User: The target is an endoglucanase from Mortierellaceae: MGTFDSTPPGAPLCKHPGASTKATRVMAGKSLATTYTIGAKHGGGHCQWAISYDQGKTSVVIHTLIRECLRGATDGGTFSIPVPIPKGLPNGKATFMWIWNNAIGNRELYCNCAEIEIVGGSNVKKYTGVAPLIANYGPGSVKIPEFATNALPDGSEAFKKRKNITITKP
The starting nanobody, numbered sequentially, is: QVQLQESGGGLVQAGGSLRLSCAASGSLVSKNGVVWYRQAPGKQREWVASMFASGAEKYASSVEGRFTLSRDNAKNTVYLQMNSLKPEDTAVYYCNLNYAFLAYWGQGTQVTVSS

In silico complex, binder last:
């Protein structure tokens, strides 16, 4: 995973660097300290983290930050965000997805993905949660407006309408 | 495993130059950004400069105009050319790379600038 460019409208969310063959072991029930190098933080914005067991075809949200994502980041430097990993996630190889809608600037969607191996989770193969909101992602997608500090509307209401999904580990 | 190794530090008089290297395992330099930090004794670690995967560069104001990044993708190495060095540039210099949402750091290389 390198520098974060926006994901072009209609493009696959995980098309940048393709699946890694080296998977980081991640302990279910603990937080993962995720780290980012950000060229421009665009006022932060909204972030979602999601898990997929089918290479990103379906995914479930495990953590959401509204307005607070990348707050405090320095452009050019390294920034960390703790992400809780649910205890109930199926064990095994998965795709870990980070999805960001910026607050300020062009209406864009940023996404990066990495391969992980979940340990200490569940032997059940299903997990139910909400599907990620895919906003600012081409024609017909939900639109999240530009929002400055404390400004409304910020598009956050759309995150309350995310649809339920059950994902299955093959 | 992701591994990073800095080299090229040393003792140099004020006004002099050094070139630091950050060598990474695999093909990570061409696909990931590399960030330089420095830390003087008793001080917090300070961001110095970043080379992004795209080839874009950013510099802290304290070093802009004096330090220049470059990379050799075939050698998986990013270089930090440090010119017009000042005593306040004295620090251990660390390279950092973020891969799969995790930070990786080298062990550091000492730069000492004497007056």
């Amino acid at each position: 995973m390198g520098t974060f460019d926006s994901t072009p409208p209609g493009a696959p969310l995980c098309k940048h660097p393709g699946a890694s063959t080296k998977a980081t072991r991640v302990m279910a029930g603990k937080s993962l300290a995720t780290t980012y190098t950000i060229g421009a933080k665009h006022g932060g914005g909204h972030c979602q983290w999601a898990i997929s067991y089918d290479q990103g075809k379906t995914s479930v949200v495990i953590h959401t930050l509204i307005r607070e994502c990348l707050r405090g980041a320095t452009d050019g430097g390294t920034f960390s965000i703790p992400v809780p990993i649910p205890k109930g996630l199926p064990n095994g190889k998965a795709t870990f997805m980070w999805i960001w809608n910026n607050a300020i600037g062009n209406r864009e969607l940023y996404c990066n993905c990495a391969e992980i191996e979940i340990v200490g989770g569940s032997n059940v193969k299903k997990y139910t949660g909400v599907a990620p909101l895919i906003a600012n992602y081409g024609p017909g997608s939900v639109k999240i407006p530009e929002f400055a500090t404390n400004a409304l509307p910020d598009g956050s209401e759309a995150f309350k309408k995310r649809k339920n999904i059950t994902i299955t580990k093959p | 495993q992701v591994q990073l190794q800095e080299s090229g530090g040393g003792l140099v008089q004020a006004g002099g130059s050094l070139r630091l290297s950050c060598a990474a395992s695999g093909s990570l330099v061409s696909k990931n950004g590399v960030v330089w930090y420095r830390q003087a004794p008793g001080k917090q670690r300070e961001w110095v400069a970043s080379m992004f995967a795209s080839g874009a560069e950013k510099y802290a104001s304290s070093v802009e105009g004096r330090f220049t990044l470059s990379r050799d993708n075939a050698k998986n190495t990013v270089y930090l050319q440090m010119n017009s060095l000042k005593p306040e540039d004295t620090a251990v210099y660390y390279c950092n790379l973020n891969y799969a949402f995790l930070a990786y750091w080298g062990q550091g290389t000492q730069v000492t600038v004497s007056s």

Advisor: All structures and outcomes here are computed, and none is confirmed by experiment.

User: For the first trial, should I prioritize p.Ser50Thr with p.Ala53Gly in CDR2?

Advisor: Yes, predicted binding rises, and this becomes the parent. Thr50 keeps serine's packing and hydrogen bond to the target's Gly76 backbone, while Gly53 gives up a backbone bond to target Thr3. Elsewhere, binder Leu102 gains a backbone bond to target Thr35, and Val35 and Lys58 lose packing on target Thr37 and Gly39, respectively. Neither change can be credited alone.

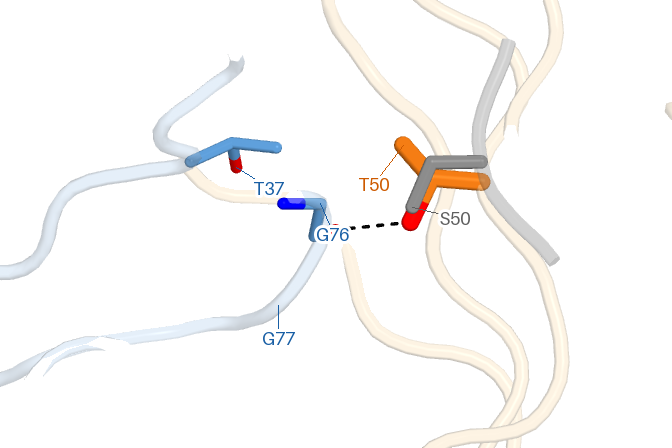
Position 50 in p.Ser50Thr, with the old side chain gray, the new one orange, and target Thr37, Gly76 and Gly77 blue. Here and below, any dashes link polar atoms that lie close in one sampled model; the text follows the consensus of the predictions, so the two can differ.

User: Should I expect p.Lys58Asn with p.Ala100Gly to leave binding intact?

Advisor: No, expect it to be far worse, with no reliable binding arrangement. The parent's Lys58 rests against target Asp75, and Ala100 grazes target Met1 and Ala114. Asparagine removes a positive charge beside an acid and glycine may loosen CDR3, so either could contribute.

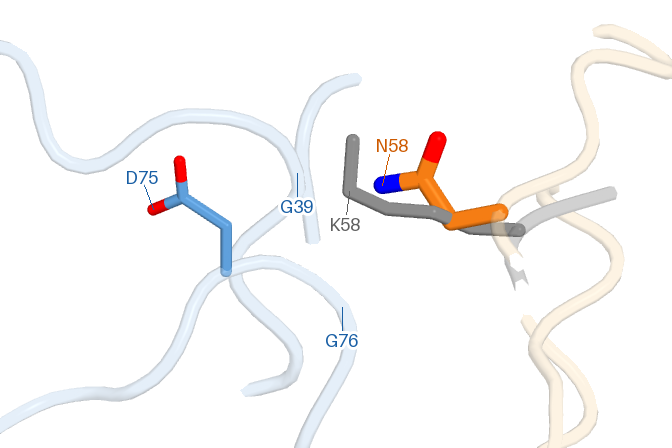
The change p.Lys58Asn near target Gly39, Asp75 and Gly76.

User: Does p.Tyr99Arg with p.Leu102Arg in CDR3 sacrifice binding strength?

Advisor: Yes, a great deal of predicted strength is lost. Tyr99 packs against and hydrogen-bonds to target Thr21, whereas Arg99 only brushes Ser20. Arg102 still touches target Thr24 but loses the backbone bond to Thr35. Binder Thr50 and Phe52 also shed packing, suggesting that the disturbance spreads to CDR2.

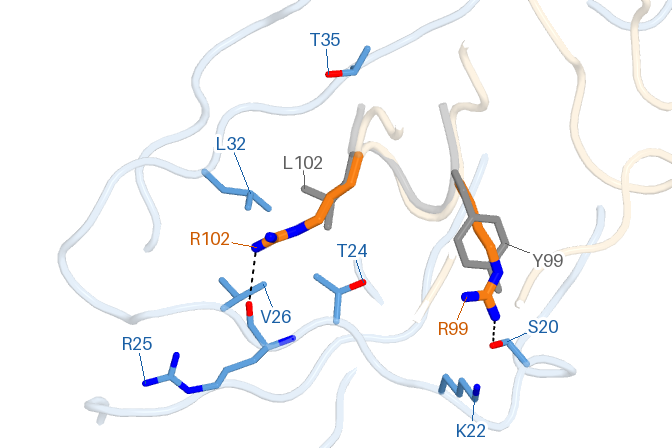
The changes p.Tyr99Arg and p.Leu102Arg near target Ser20, Thr24 and Thr35.

User: Which way does p.Thr50Pro with p.Asn98Pro shift affinity?

Advisor: Predicted affinity drops steeply, and no credible complex emerges. The parent's Asn98, in CDR3, hydrogen-bonds to target Thr35, Thr37 and Thr78, while Thr50 bonds to Gly76. Proline lacks their polar groups and may also distort the backbone.

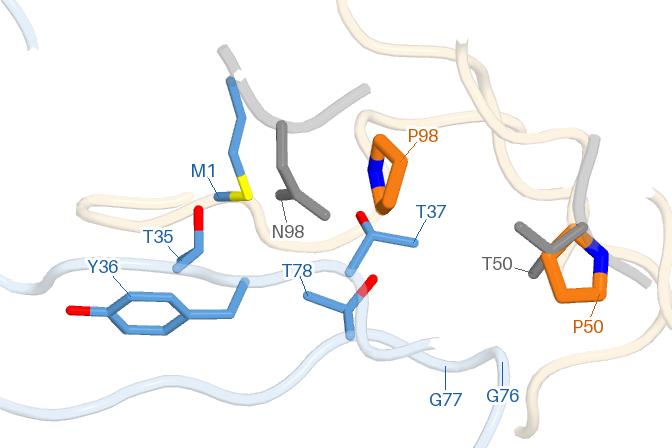
The changes p.Thr50Pro and p.Asn98Pro, overlaid on the parent's pose, near target Thr35, Thr37 and Gly76.

User: Should I prioritize p.Thr50Ile with p.Leu102Val?

Advisor: No, predicted binding falls sharply, leaving the binder's placement uncertain. Isoleucine branches like threonine but lacks a hydroxyl to offer the target's Gly76 backbone. Valine is shorter than leucine and may reach target Thr24 less well.

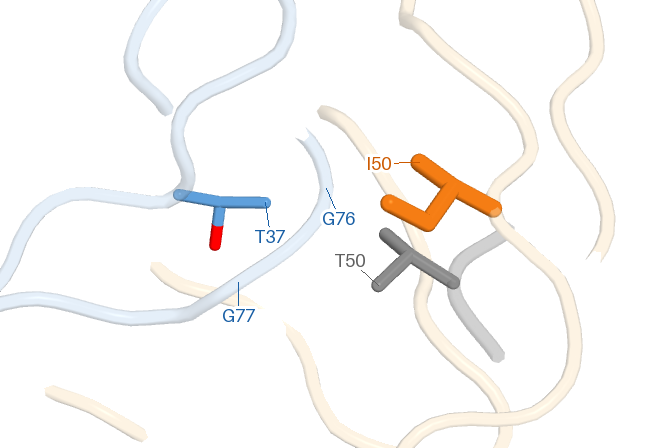
The change p.Thr50Ile near target Thr37, Gly76 and Gly77.

User: Does binding stay intact with p.Asn32Ile and p.Thr50Glu?

Advisor: It is predicted to worsen greatly, with no dependable pose. In CDR1, Asn32 hydrogen-bonds to the target's Met1 backbone, which isoleucine's side chain cannot do. Glutamate brings length and negative charge near target Gly76 and Asp75, probably a poor match.

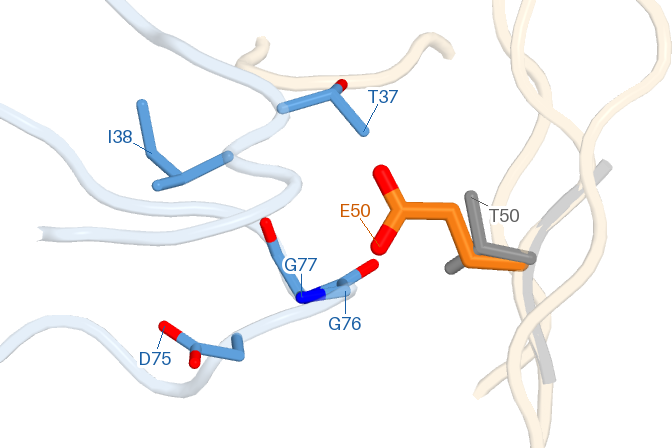
The change p.Thr50Glu, overlaid on the parent's pose, near target Asp75, Gly76 and Gly77.

User: Does p.Asn98Ser with p.Phe101Tyr cost binding strength?

Advisor: Yes, the predicted cost is large, and the docking is unreliable. The parent's Phe101, in CDR3, nestles among target Thr34, Tyr36, Phe96, Trp98 and Asn112 to Ala114, and bonds backbone to backbone with Thr35. This partly aromatic pocket may not welcome a hydroxyl, and serine may be too short to replace Asn98's bonds.

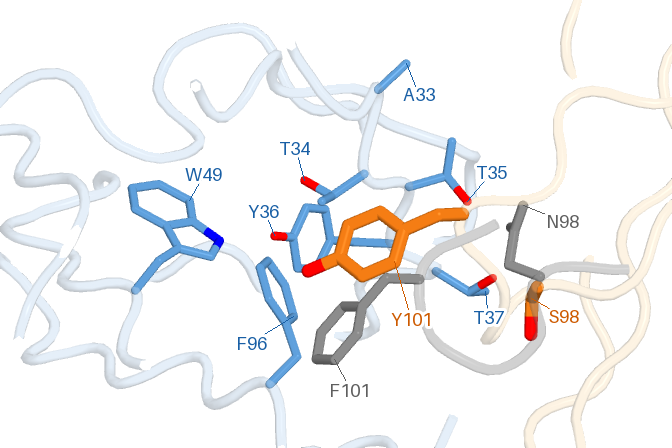
The changes p.Asn98Ser and p.Phe101Tyr, overlaid on the parent's pose, near target Thr35, Tyr36 and Phe96.

User: Predict how p.Tyr99Met with p.Ala100Ser moves affinity.

Advisor: Affinity likely moves far downward, with no convincing bound arrangement. Methionine lacks the ring and hydroxyl that Tyr99 can present to target Thr21. Ala100 has little target contact to lose, so the contacts say little about serine's part.

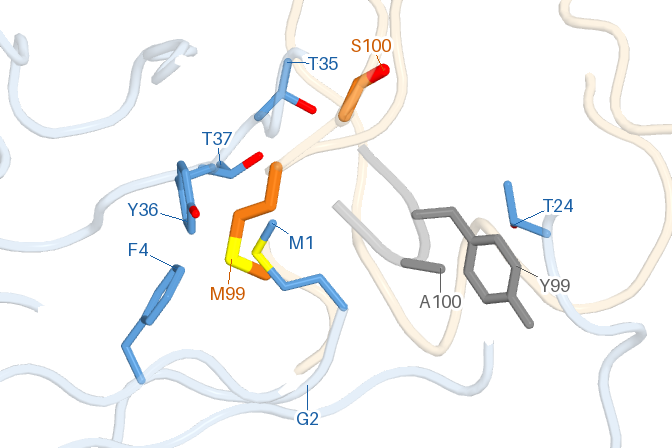
The changes p.Tyr99Met and p.Ala100Ser, overlaid on the parent's pose, near target Met1, Thr24 and Thr35.

User: Is p.Lys31Arg with p.Asn98Tyr worth prioritizing?

Advisor: No, predicted binding is much weaker and the complex is unresolved. Lys31, in CDR1, only skims target Met1, and arginine keeps its charge. The likelier cause is a bulky ring where Asn98's compact amide fits among the target's threonines, though neither change is isolated.

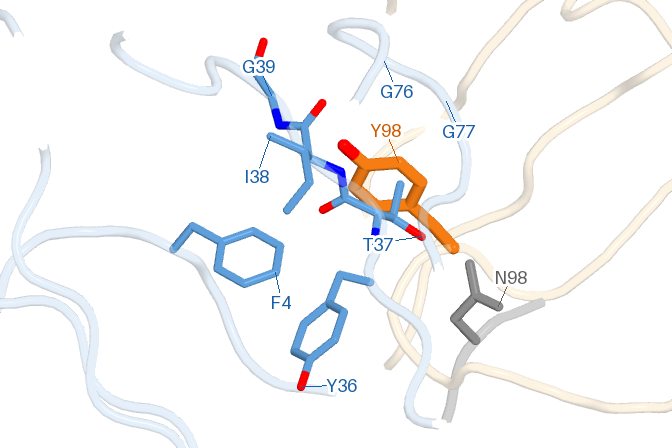
The change p.Asn98Tyr, overlaid on the parent's pose, near target Tyr36, Thr37 and Ile38.

User: Should I expect p.Asn98Leu with p.Phe101Asn to alter binding?

Advisor: Yes, expect a severe loss, without a trustworthy pose. Leucine resembles Asn98 in size but its side chain cannot hydrogen-bond to the target's threonines. Asparagine at 101 probably underfills the pocket lined by target Tyr36, Phe96 and Trp98.

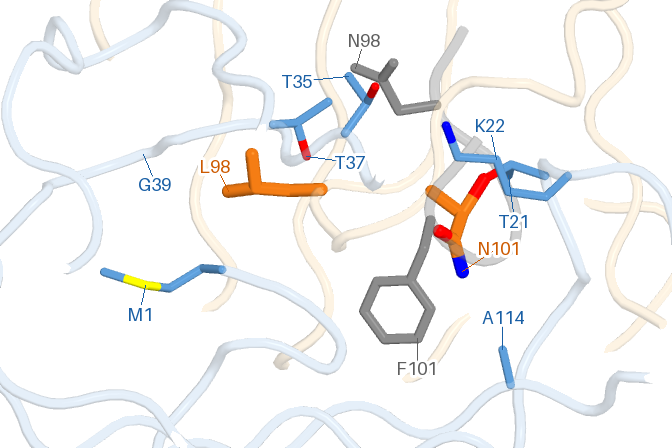
The changes p.Asn98Leu and p.Phe101Asn near target Thr35, Thr37 and Ala114.

User: Is strength sacrificed with p.Thr50Asn and p.Ala100Met?

Advisor: Yes, heavily, in a prediction that places the binder with little confidence. Asparagine can donate a hydrogen bond, but perhaps not at the distance Thr50 holds from target Gly76. Methionine may crowd target Met1 and Ala114, which alanine just reaches.

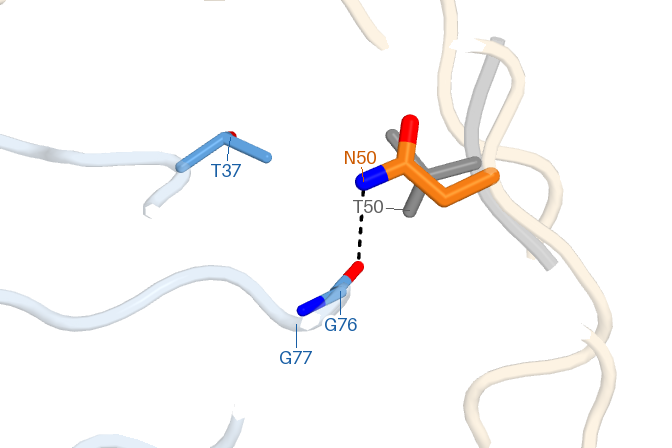
The change p.Thr50Asn near target Thr37, Gly76 and Gly77.

User: In which direction does p.Phe52Ser with p.Leu102Asp take affinity?

Advisor: Far downward, as predicted, and no clear binding mode remains. In CDR2, Phe52 covers target Thr37, Ile38 and Gly39, while Leu102 leans on Thr24. Smaller polar replacements probably forfeit much of that nonpolar packing.

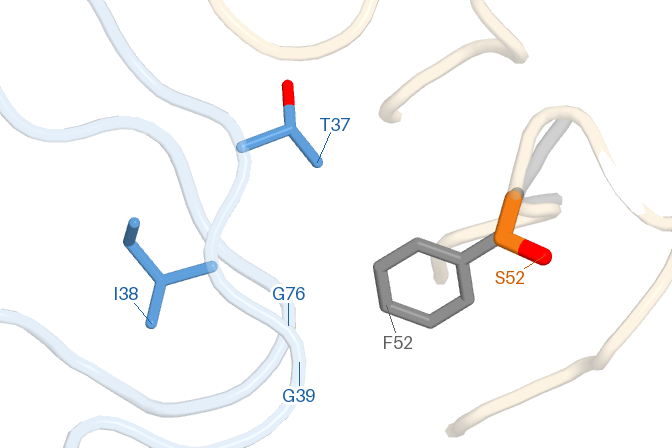
The change p.Phe52Ser, overlaid on the parent's pose, near target Thr37, Ile38 and Gly39.

User: Should I give priority to p.Asn98Gln with p.Tyr99Arg?

Advisor: No, predicted binding drops markedly and the pose is doubtful. Glutamine keeps Asn98's amide but extends it, possibly out of register with the target's threonines. Arg99 misses target Thr21 in the earlier trial containing it, so glutamine cannot take the blame alone.

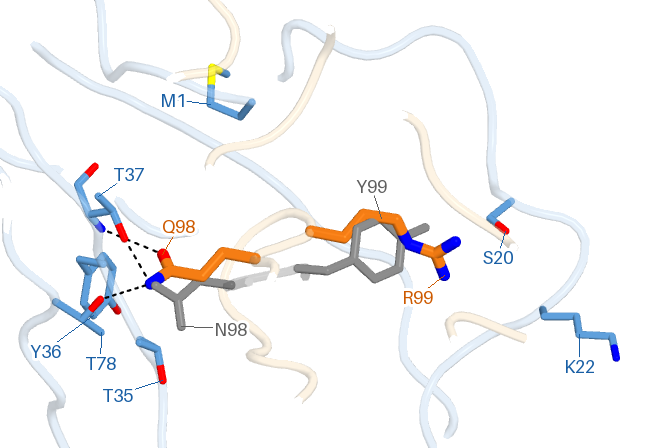
The changes p.Asn98Gln and p.Tyr99Arg near target Ser20, Thr35, Thr37 and Thr78.

User: Would p.Lys58Arg with p.Asn96Leu leave binding intact or change it?

Advisor: It is predicted to change it for the better, and this becomes the parent. Arg58 stays positive but packs on target Gly76 instead of Asp75. In CDR3, Leu96 trades asparagine's hydrogen bond to target Thr78 for packing. That threonine also gains packing from binder Val35, and framework Tyr37 switches from packing to a further hydrogen bond with it. Binder Asn98's bond to target Thr35 moves to the backbone, and Thr50 keeps only its hydrogen bond. A better fit around Thr78 may explain the gain, but the changes are not separated.

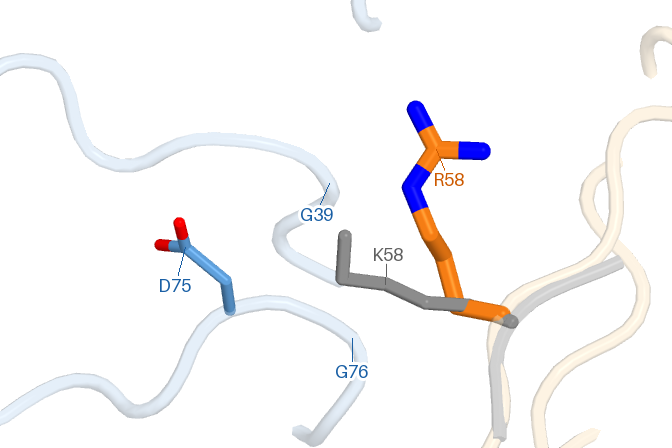
The change p.Lys58Arg near target Gly39, Asp75 and Gly76.

User: Does p.Val35Thr with p.Tyr99Leu give up binding strength?

Advisor: Yes, predicted strength declines. In CDR1, the more polar threonine only grazes target Thr37 and Thr78, loosening valine's contact with the latter. Leu99 packs on target Thr21 but loses tyrosine's hydrogen bond. Both losses may matter.

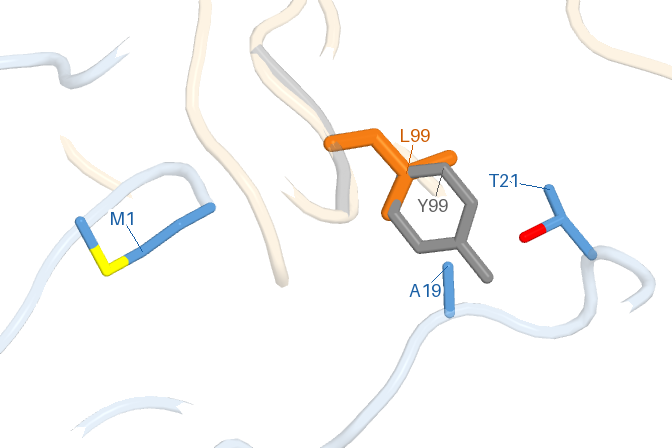
The change p.Tyr99Leu near target Met1, Ala19 and Thr21.

User: Predict the affinity shift for p.Thr50Gln with p.Tyr99Trp.

Advisor: A large drop is likely, with no well-defined complex. Both new side chains can donate hydrogen bonds, but their larger shapes may not reproduce Thr50's bond to target Gly76 or Tyr99's to Thr21.

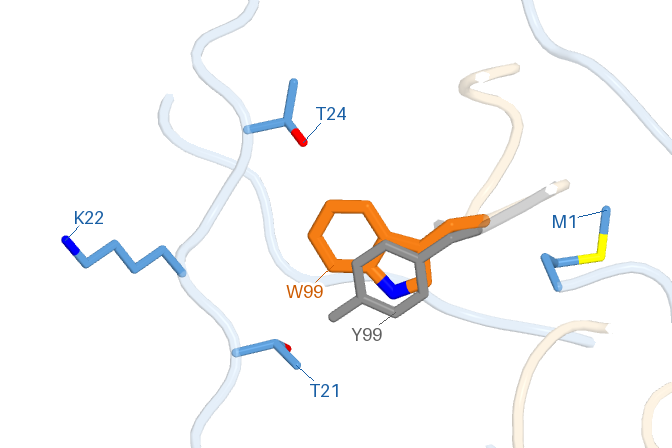
The change p.Tyr99Trp, overlaid on the parent's pose, near target Thr21, Lys22 and Thr24.

User: Should I prioritize p.Phe52Asn with p.Leu96Ile?

Advisor: No, predicted binding falls a long way and the placement is unreliable. As with serine, asparagine removes the ring covering target Thr37 to Gly39. Isoleucine branches closer to the backbone than leucine and may also fit target Thr78 differently.

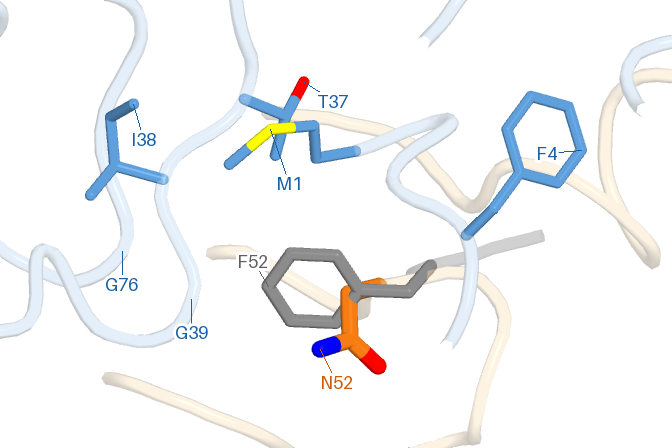
The change p.Phe52Asn near target Thr37, Ile38 and Gly39.

User: Which design is best overall, and what does this target want?

Advisor: The best carries p.Ser50Thr, p.Ala53Gly, p.Lys58Arg and p.Asn96Leu. It is predicted to bind far better than the start, with moderate confidence in its interface.

Its sequence is: QVQLQESGGGLVQAGGSLRLSCAASGSLVSKNGVVWYRQAPGKQREWVATMFGSGAERYASSVEGRFTLSRDNAKNTVYLQMNSLKPEDTAVYYCLLNYAFLAYWGQGTQVTVSS

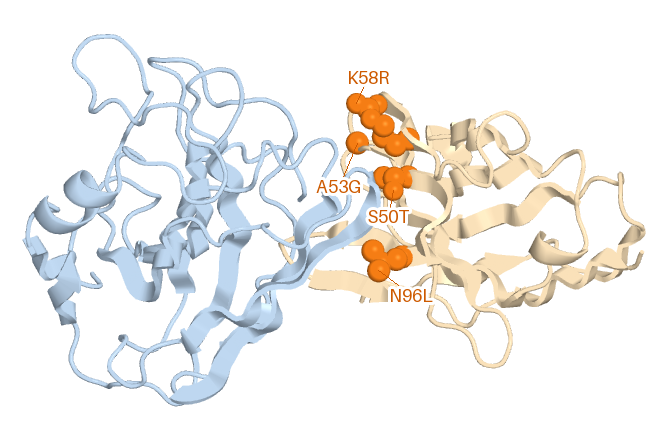
The final complex, with the target pale blue, the binder pale orange, and side chains differing from the start as orange spheres.

The predictions favor a CDR3 that lies along the target's Thr35 strand, with Phe101 in the aromatic pocket and a compact amide, Asn98, bonding to target Thr35 and Thr37. Binder Tyr99 supplies a hydrogen bond to target Thr21, and Leu102 packs on Thr24.

Around target Thr78, they favor nonpolar Val35 and Leu96 alongside hydrogen bonds from Tyr37. The target's Gly76 backbone suits a small hydroxyl residue at binder position 50 and a bond from framework Trp47, with positively charged Arg58 alongside. Target Thr37 to Gly39 suits the broad ring of Phe52.

The predictions argue against proline or longer side chains at 50, replacing Asn98 or Tyr99, small polar residues at 52, added polarity at 101 and charge at 102. Because every trial pairs its changes, these preferences remain inferences about the individual positions.